Mutations in a minibinder designed against a TfoX-like protein

The target was a TfoX-like protein from Alphaproteobacteria.

Target sequence: MAHTLSSLRNIGPSSAALLKEAGIETVADLREMGAADAYGRLKFMFPDRVSLNMLYALNGALADIPWRAITPEMRQVWRRQAGLED

Starting binder sequence: SLSEEEKEAKFDKIAKKFVAKFKKFFGIPSKYADKLLDLLQSKNFKEAEKYIEKLLKGLGLSESAINDFMAMAGFSDDELYQIQLAQLAAANQ

In silico complex, binder last:
């Protein structure tokens, strides 16, 4: 049974709707694509609604890490994995 | 390493920014935004969380709507860290 994106932590209803519009409807879809690629697609499609913090929300969701537990070090690693860190 | 005075000023600046972005994102009238700011500036973080929940409920939004705000408002790393500190403080109140 595929779980809906709205069941993931860090993902609100507007974020879930944007993911669905981008062809990412389930947790399995997001896990298969990965947070970096999903973020890139969202940023390309919705550049004025998607900030870098969406990358952190997606990575946290897949790792089951809530917003309040995401450290600066985690954000740096995730930016690097997405090719956004110098 | 900031002095206590510098940490307090930094917090107040971020609280003002948080509330301004929150007000704009959800369309909150000024009087409600002002109350939220007062709660944050007086370090009443548990009450601020309860008030945010009340405001979202009054707009017909779920509690998870705050997650959209966090993902879309464009806070910097330093601002996110300060918000995280406030959330941890709320849990201890």
């Amino acid at each position: 049974m595929a779980h809906t994106l709205s069941s993931l932590r860090n993902i609100g209803p507007s974020s879930a709707a944007l993911l669905k519009e981008a062809g990412i409807e389930t947790v399995a879809d997001l896990r298969e694509m990965g947070a970096a690629d999903a973020y890139g697609r969202l940023k390309f499609m919705f550049p004025d609604r998607v900030s870098l913090n969406m990358l952190y929300a997606l990575n946290g969701a897949l790792a089951d890490i809530p917003w309040r537990a995401i450290t600066p070090e985690m954000r740096q690693v995730w930016r690097r994995q997405a090719g956004l860190e110098d | 390493s900031l002095s206590e005075e510098e940490k307090e000023a930094k917090f107040d600046k971020i609280a003002k920014k948080f509330v301004a972005k929150f007000k704009k994102f959800f369309g909150i009238p000024s009087k409600y935004a002002d109350k939220l700011l007062d709660l944050l500036q007086s370090k009443n973080f548990k009450e601020a969380e309860k008030y945010i929940e009340k405001l979202l409920k009054g707009l017909g939004l779920s509690e998870s709507a705050i997650n959209d705000f966090m993902a879309m408002a464009g806070f910097s790393d330093d601002e996110l860290y300060q918000i995280q500190l406030a959330q941890l403080a709320a849990a201890n109140q």

All structures and binding outcomes described here were predicted by computation, and none was measured in an assay.

The first candidate carried N67D/A91E. Binder Asn67, in helix 4, had rested against target Asn10, while Ala91, in helix 5, had no consistent partner. The pair was computed to be unfavorable relative to the starting design. Asp67 still touched Asn10, Glu91 formed a salt bridge with target Arg68, and the backbone of binder Gly74 gained a hydrogen bond to target Asn53. These contacts did not explain the decline, which could not be assigned to either mutation.

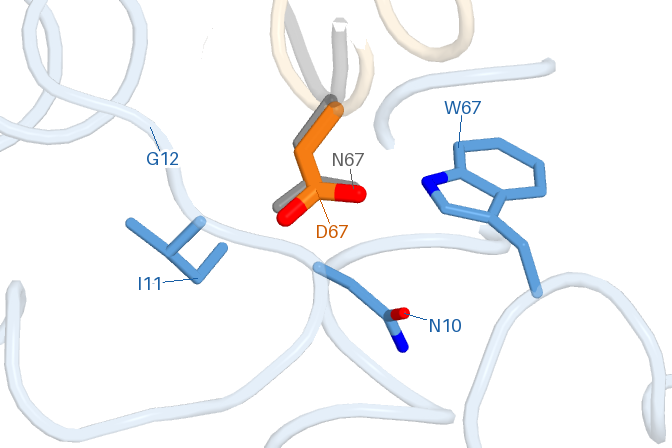
N67D near target Asn10, Ile11, Gly12 and Trp67, with the old side chain gray, the new one orange and target residues blue. Here and below, any dashes link polar atoms that lie close in one sampled model; some don't hold up in repeat predictions, and the text doesn't count them.

D68F replaced a helix 4 aspartate that hydrogen-bonded to the backbone of target Gly12, Ser14 and Ser15 and to both serine side chains. The modelled interface deteriorated sharply, and the binder could not be placed reliably. These target residues lie at the start of a helix, where exposed backbone NH groups suit a carboxylate. A phenyl ring probably left them without a partner.

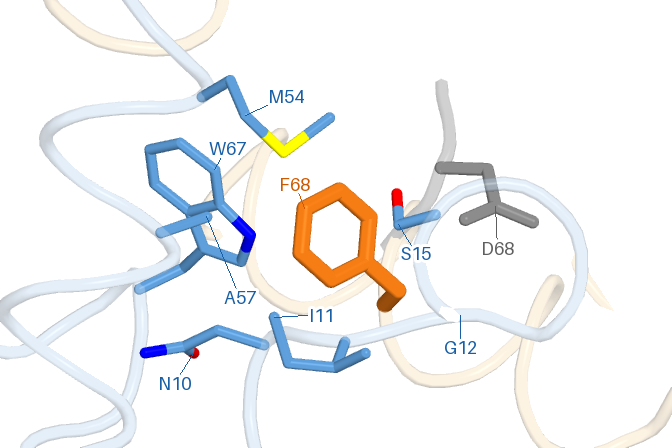
D68F, overlaid on the earlier pose, near target Asn10, Gly12, Ser15 and Met54.

Q84M altered a helix 5 glutamine that lay against target Arg68 and hydrogen-bonded to the backbone of Arg68 and Ile70. It was predicted to weaken binding greatly, and no dependable complex emerged. Methionine has a similar reach but no amide, suggesting that the hydrogen bonds mattered.

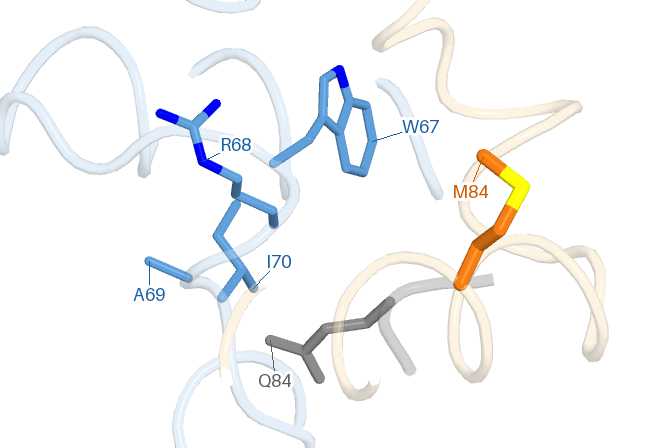
Q84M, overlaid on the earlier pose, beside target Trp67 to Ile70.

N67L put a hydrophobic side chain in place of the binder asparagine touching target Asn10. This candidate underperformed the starting design in silico. Leu67 contacted both Asn10 and Ile11, while binder Gln84 shifted a hydrogen bond from the backbone of target Arg68 to that of Trp67. Leucine may have been a poor match for the polar Asn10, despite the wider contact.

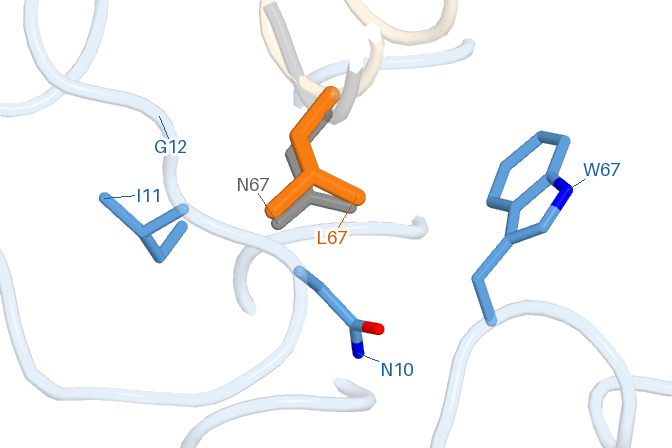
N67L near target Asn10, Ile11, Gly12 and Trp67.

D68E lengthened the binder side chain bonded to target Gly12, Ser14 and Ser15 by one methylene group. The modelled interaction became much weaker, leaving the binder's position uncertain. Because the charge was preserved, the site appeared to need the carboxylate at the shorter reach of aspartate.

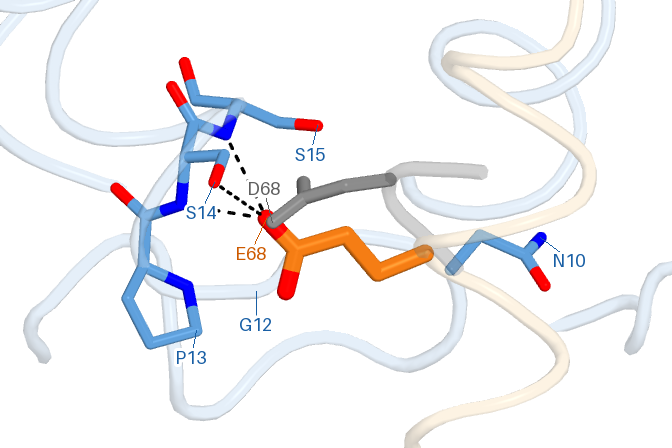
D68E beside target Asn10 and Gly12 to Ser15.

S62M/A65W enlarged two binder residues that only grazed target Pro13, one in a loop and one in helix 4. The combination was computed to be strongly unfavorable. Met62 found no stable partner, Trp65 lay against target Pro13 and Ser14, and binder Tyr81 reached target Pro72. Binder Asp68, however, lost a hydrogen bond to Ser14. The added bulk may have disturbed the aspartate's fit, although neither mutation was tested alone.

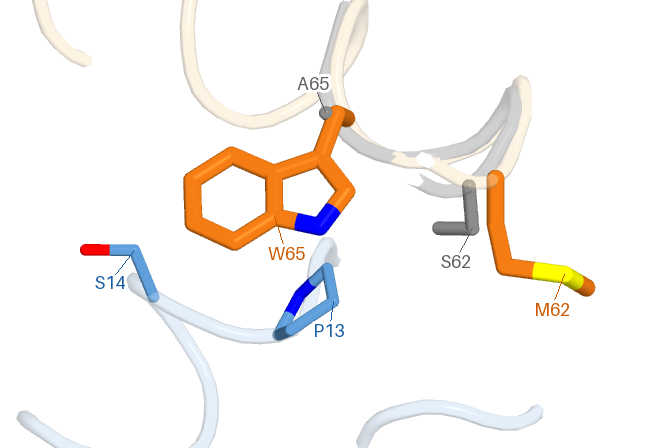
S62M/A65W next to target Pro13 and Ser14.

Q84Y exchanged the binder glutamine bonded to the backbone of target Arg68 and Ile70 for an aromatic residue. The candidate underperformed by a wide margin in silico. Tyr84 lost those bonds and settled against target Thr71 and Pro72. Binder Asp77 gained a hydrogen bond to target Tyr56, but binder Asp68 and Ala71 lost bonds to target Ser14 and Ser51, respectively. The ring apparently could not replace the amide and may have shifted the wider interface.

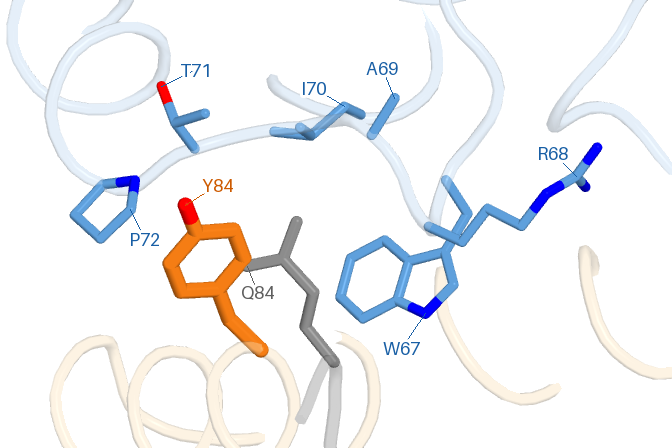
Q84Y alongside target Trp67 to Pro72.

Q84W placed a still larger ring at the binder position facing target Arg68 and Ile70. Predicted binding weakened severely, with no well-defined arrangement of the two chains. The rigid indole probably could not reproduce the glutamine's hydrogen bonds, in keeping with the methionine and tyrosine results.

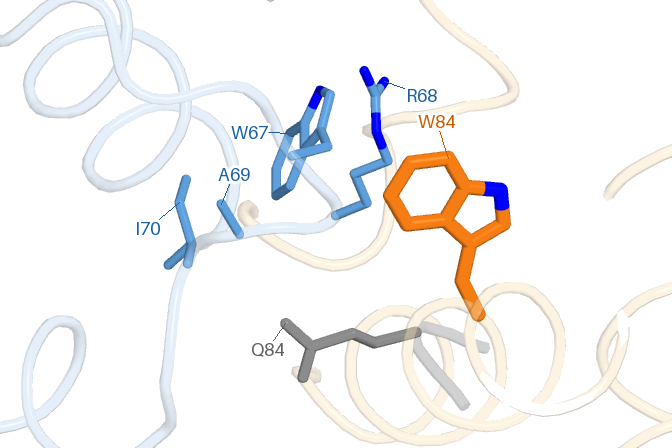
Q84W, overlaid on the earlier pose, beside target Trp67 to Ile70.

A71V/Q84R changed the same glutamine together with binder Ala71, in helix 4, which touched target Met54 and hydrogen-bonded through its backbone to Ser51 and Met54. The modelled interface deteriorated markedly, and no trustworthy placement was found. Valine may have crowded a close backbone approach, or arginine may have been repelled by target Arg68. The two effects could not be separated.

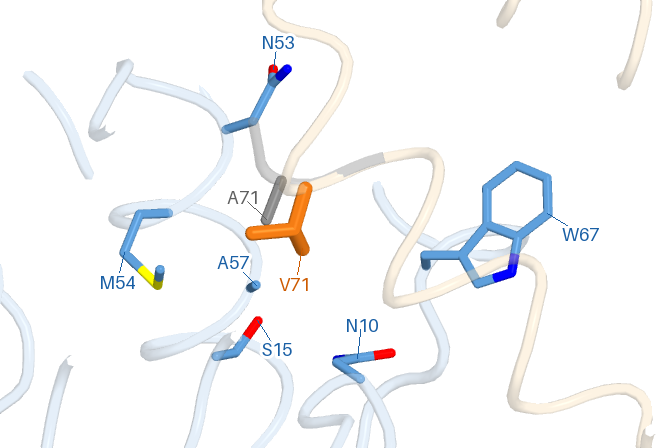
A71V near target Asn53, Met54, Ala57 and Trp67.

S64V altered a helix 4 serine that lightly brushed target Gly12 and Pro13. It was computed to be unfavorable. Val64 remained just as marginal a contact, and binder Gln84 gained a hydrogen bond to the backbone of target Trp67. The contacts offered no clear explanation, though a hydrophobic side chain left largely unburied would be expected to add little.

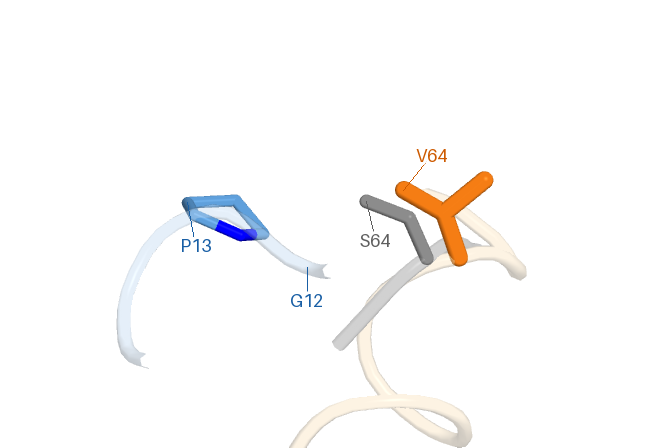
S64V beside target Gly12 and Pro13.

F75N/Q87M changed binder Phe75, a loop residue whose backbone hydrogen-bonded to target Asn53, and Gln87, which skimmed target Arg68 from helix 5. The modelled interaction grew far weaker, and the complex was poorly defined. Asparagine could in principle make the same backbone bond, so the phenyl ring may have supported the loop's shape, but a contribution from Q87M could not be excluded.

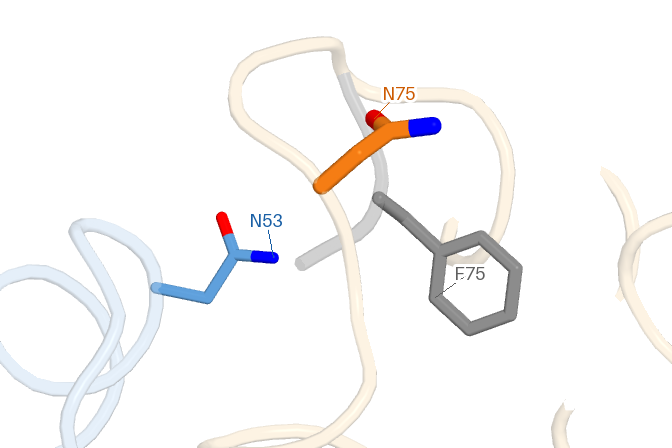
F75N, overlaid on the earlier pose, near target Asn53.

S62P introduced proline in the loop before helix 4, where the serine had made only glancing contact with target Pro13. This mutation was predicted to strengthen binding, and the candidate became the best design so far. Pro62 sat against Pro13, and binder Tyr81 gained contact with target Pro72. The compact ring probably supplied a nonpolar surface while stiffening the loop. The Tyr81 contact was a less likely cause, having also appeared in unfavorable candidates.

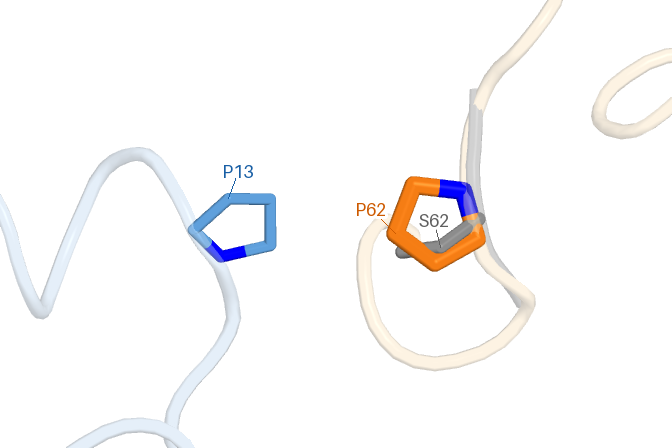
S62P next to target Pro13.

D77G, made with Pro62 retained, removed a helix 5 side chain that formed salt bridges with target Arg75 and Arg79. The residue's backbone also hydrogen-bonded to Arg75. Against the best design so far, the mutation was computed to be highly unfavorable, and the binding mode became uncertain. Losing the charge that complemented these arginines was the likely cause, and glycine may also have loosened the helix.

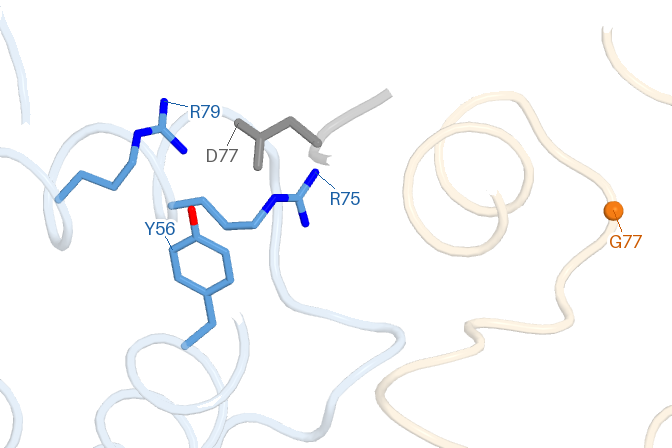
D77G, overlaid on the earlier pose, near target Tyr56, Arg75 and Arg79.

A71S/L80I changed the binder alanine that met target Ser51 and Met54, along with Leu80, which lay against target Tyr56 and Arg75 from helix 5. The candidate underperformed the best design so far in silico. Ser71 kept the bond to Ser51 and still touched Met54, but lost the backbone bond to it. Ile80 left its former partners for target Trp67, and binder Tyr81 and Gln87 lost their contacts with target Pro72 and Arg68. Either the added hydroxyl or the altered branching could have disturbed the fit.

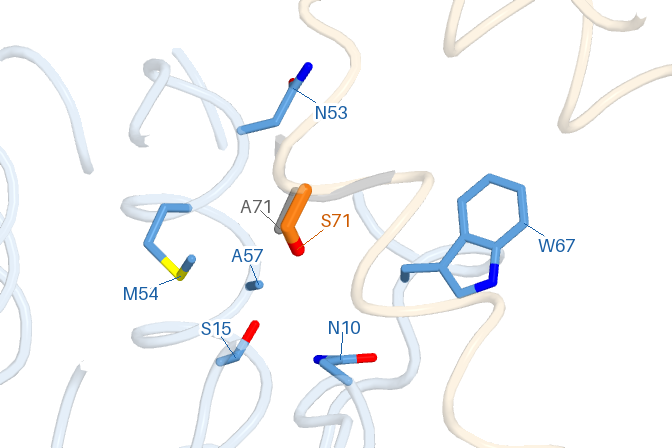
A71S near target Asn53, Met54, Ala57 and Trp67.

S64F/Q87I made two binder positions hydrophobic. Ser64 had been at the fringe of target Ile11, Gly12 and Pro13, and Gln87 now rested on target Arg68. The modelled interaction became weaker. Phe64 contacted target Ser6, Gly12 and Pro13, while Ile87 and binder Ile83 met target Trp67. The additional nonpolar contact brought no net benefit, possibly because it came at the expense of the contact with Arg68.

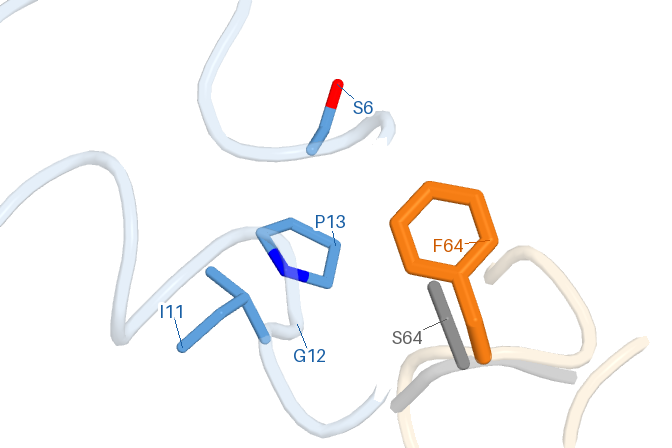
S64F near target Ser6, Ile11, Gly12 and Pro13.

N67D/Y81T changed the binder asparagine touching target Asn10 and the helix 5 tyrosine touching target Pro72. The modelled interface improved over the best design so far, and both mutations were kept. Asp67 contacted target Trp67 as well as Asn10, and Thr81 traded the Pro72 contact for a hydrogen bond to target Arg75. A small polar residue may have suited that arginine better than a large ring. Neither mutation was isolated, however, and N67D had earlier been part of an unfavorable pair.

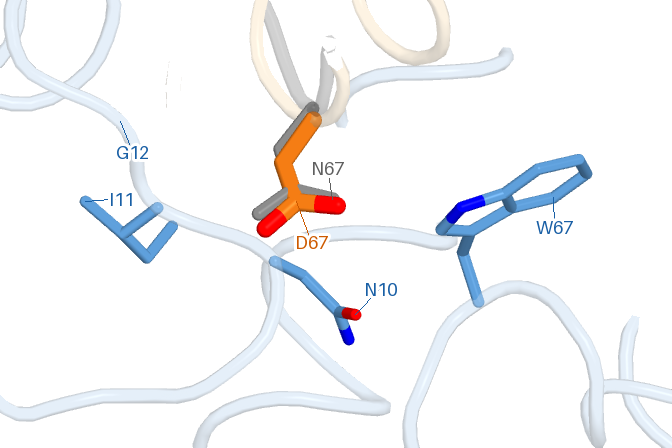
N67D near target Asn10, Ile11, Gly12 and Trp67.

The best design overall carried S62P/N67D/Y81T. It outperformed the starting design in silico, and its interface was predicted with confidence.

Final binder sequence: SLSEEEKEAKFDKIAKKFVAKFKKFFGIPSKYADKLLDLLQSKNFKEAEKYIEKLLKGLGLPESAIDDFMAMAGFSDDELTQIQLAQLAAANQ

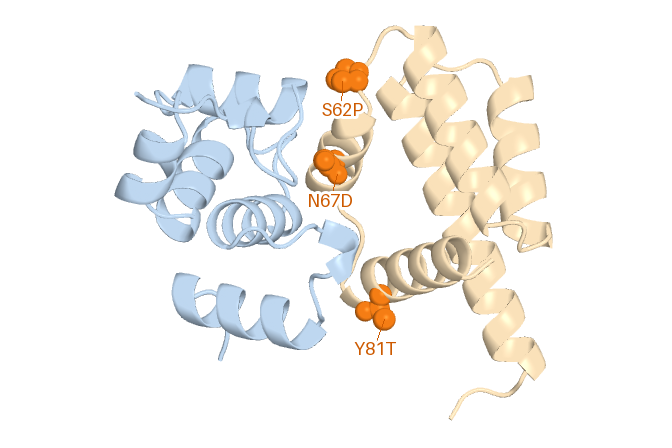
The final complex, with the target pale blue, the binder pale orange and the mutated side chains as orange spheres.

The predictions favored a binder built around closely fitted polar residues. Position 68 called for aspartate against target Gly12, Ser14 and Ser15, and position 77 for an acidic side chain facing target Arg75 and Arg79. Position 84 called for glutamine, which in the final model bonded to the backbone of target Trp67 and Ile70 and to Arg75. Binder Ala71 and Phe75 made backbone hydrogen bonds to target Ser51 and Asn53, while Leu80 rested on target Asn53, Tyr56 and Arg75. Keeping these three was favored, although they were changed only in pairs. Binder Met70 and Met72, never varied, provided nonpolar contact with target Trp67 and with Leu18 and Met54, respectively.

At the margins, the predictions favored proline at binder position 62 against target Pro13, and Asp67 together with Thr81. They disfavored lengthening Asp68 or making it aromatic, replacing Gln84, and removing the side chain of Asp77. Candidates with larger hydrophobic residues at positions 64, 65 or 67 also fared worse, even when they touched more of the target.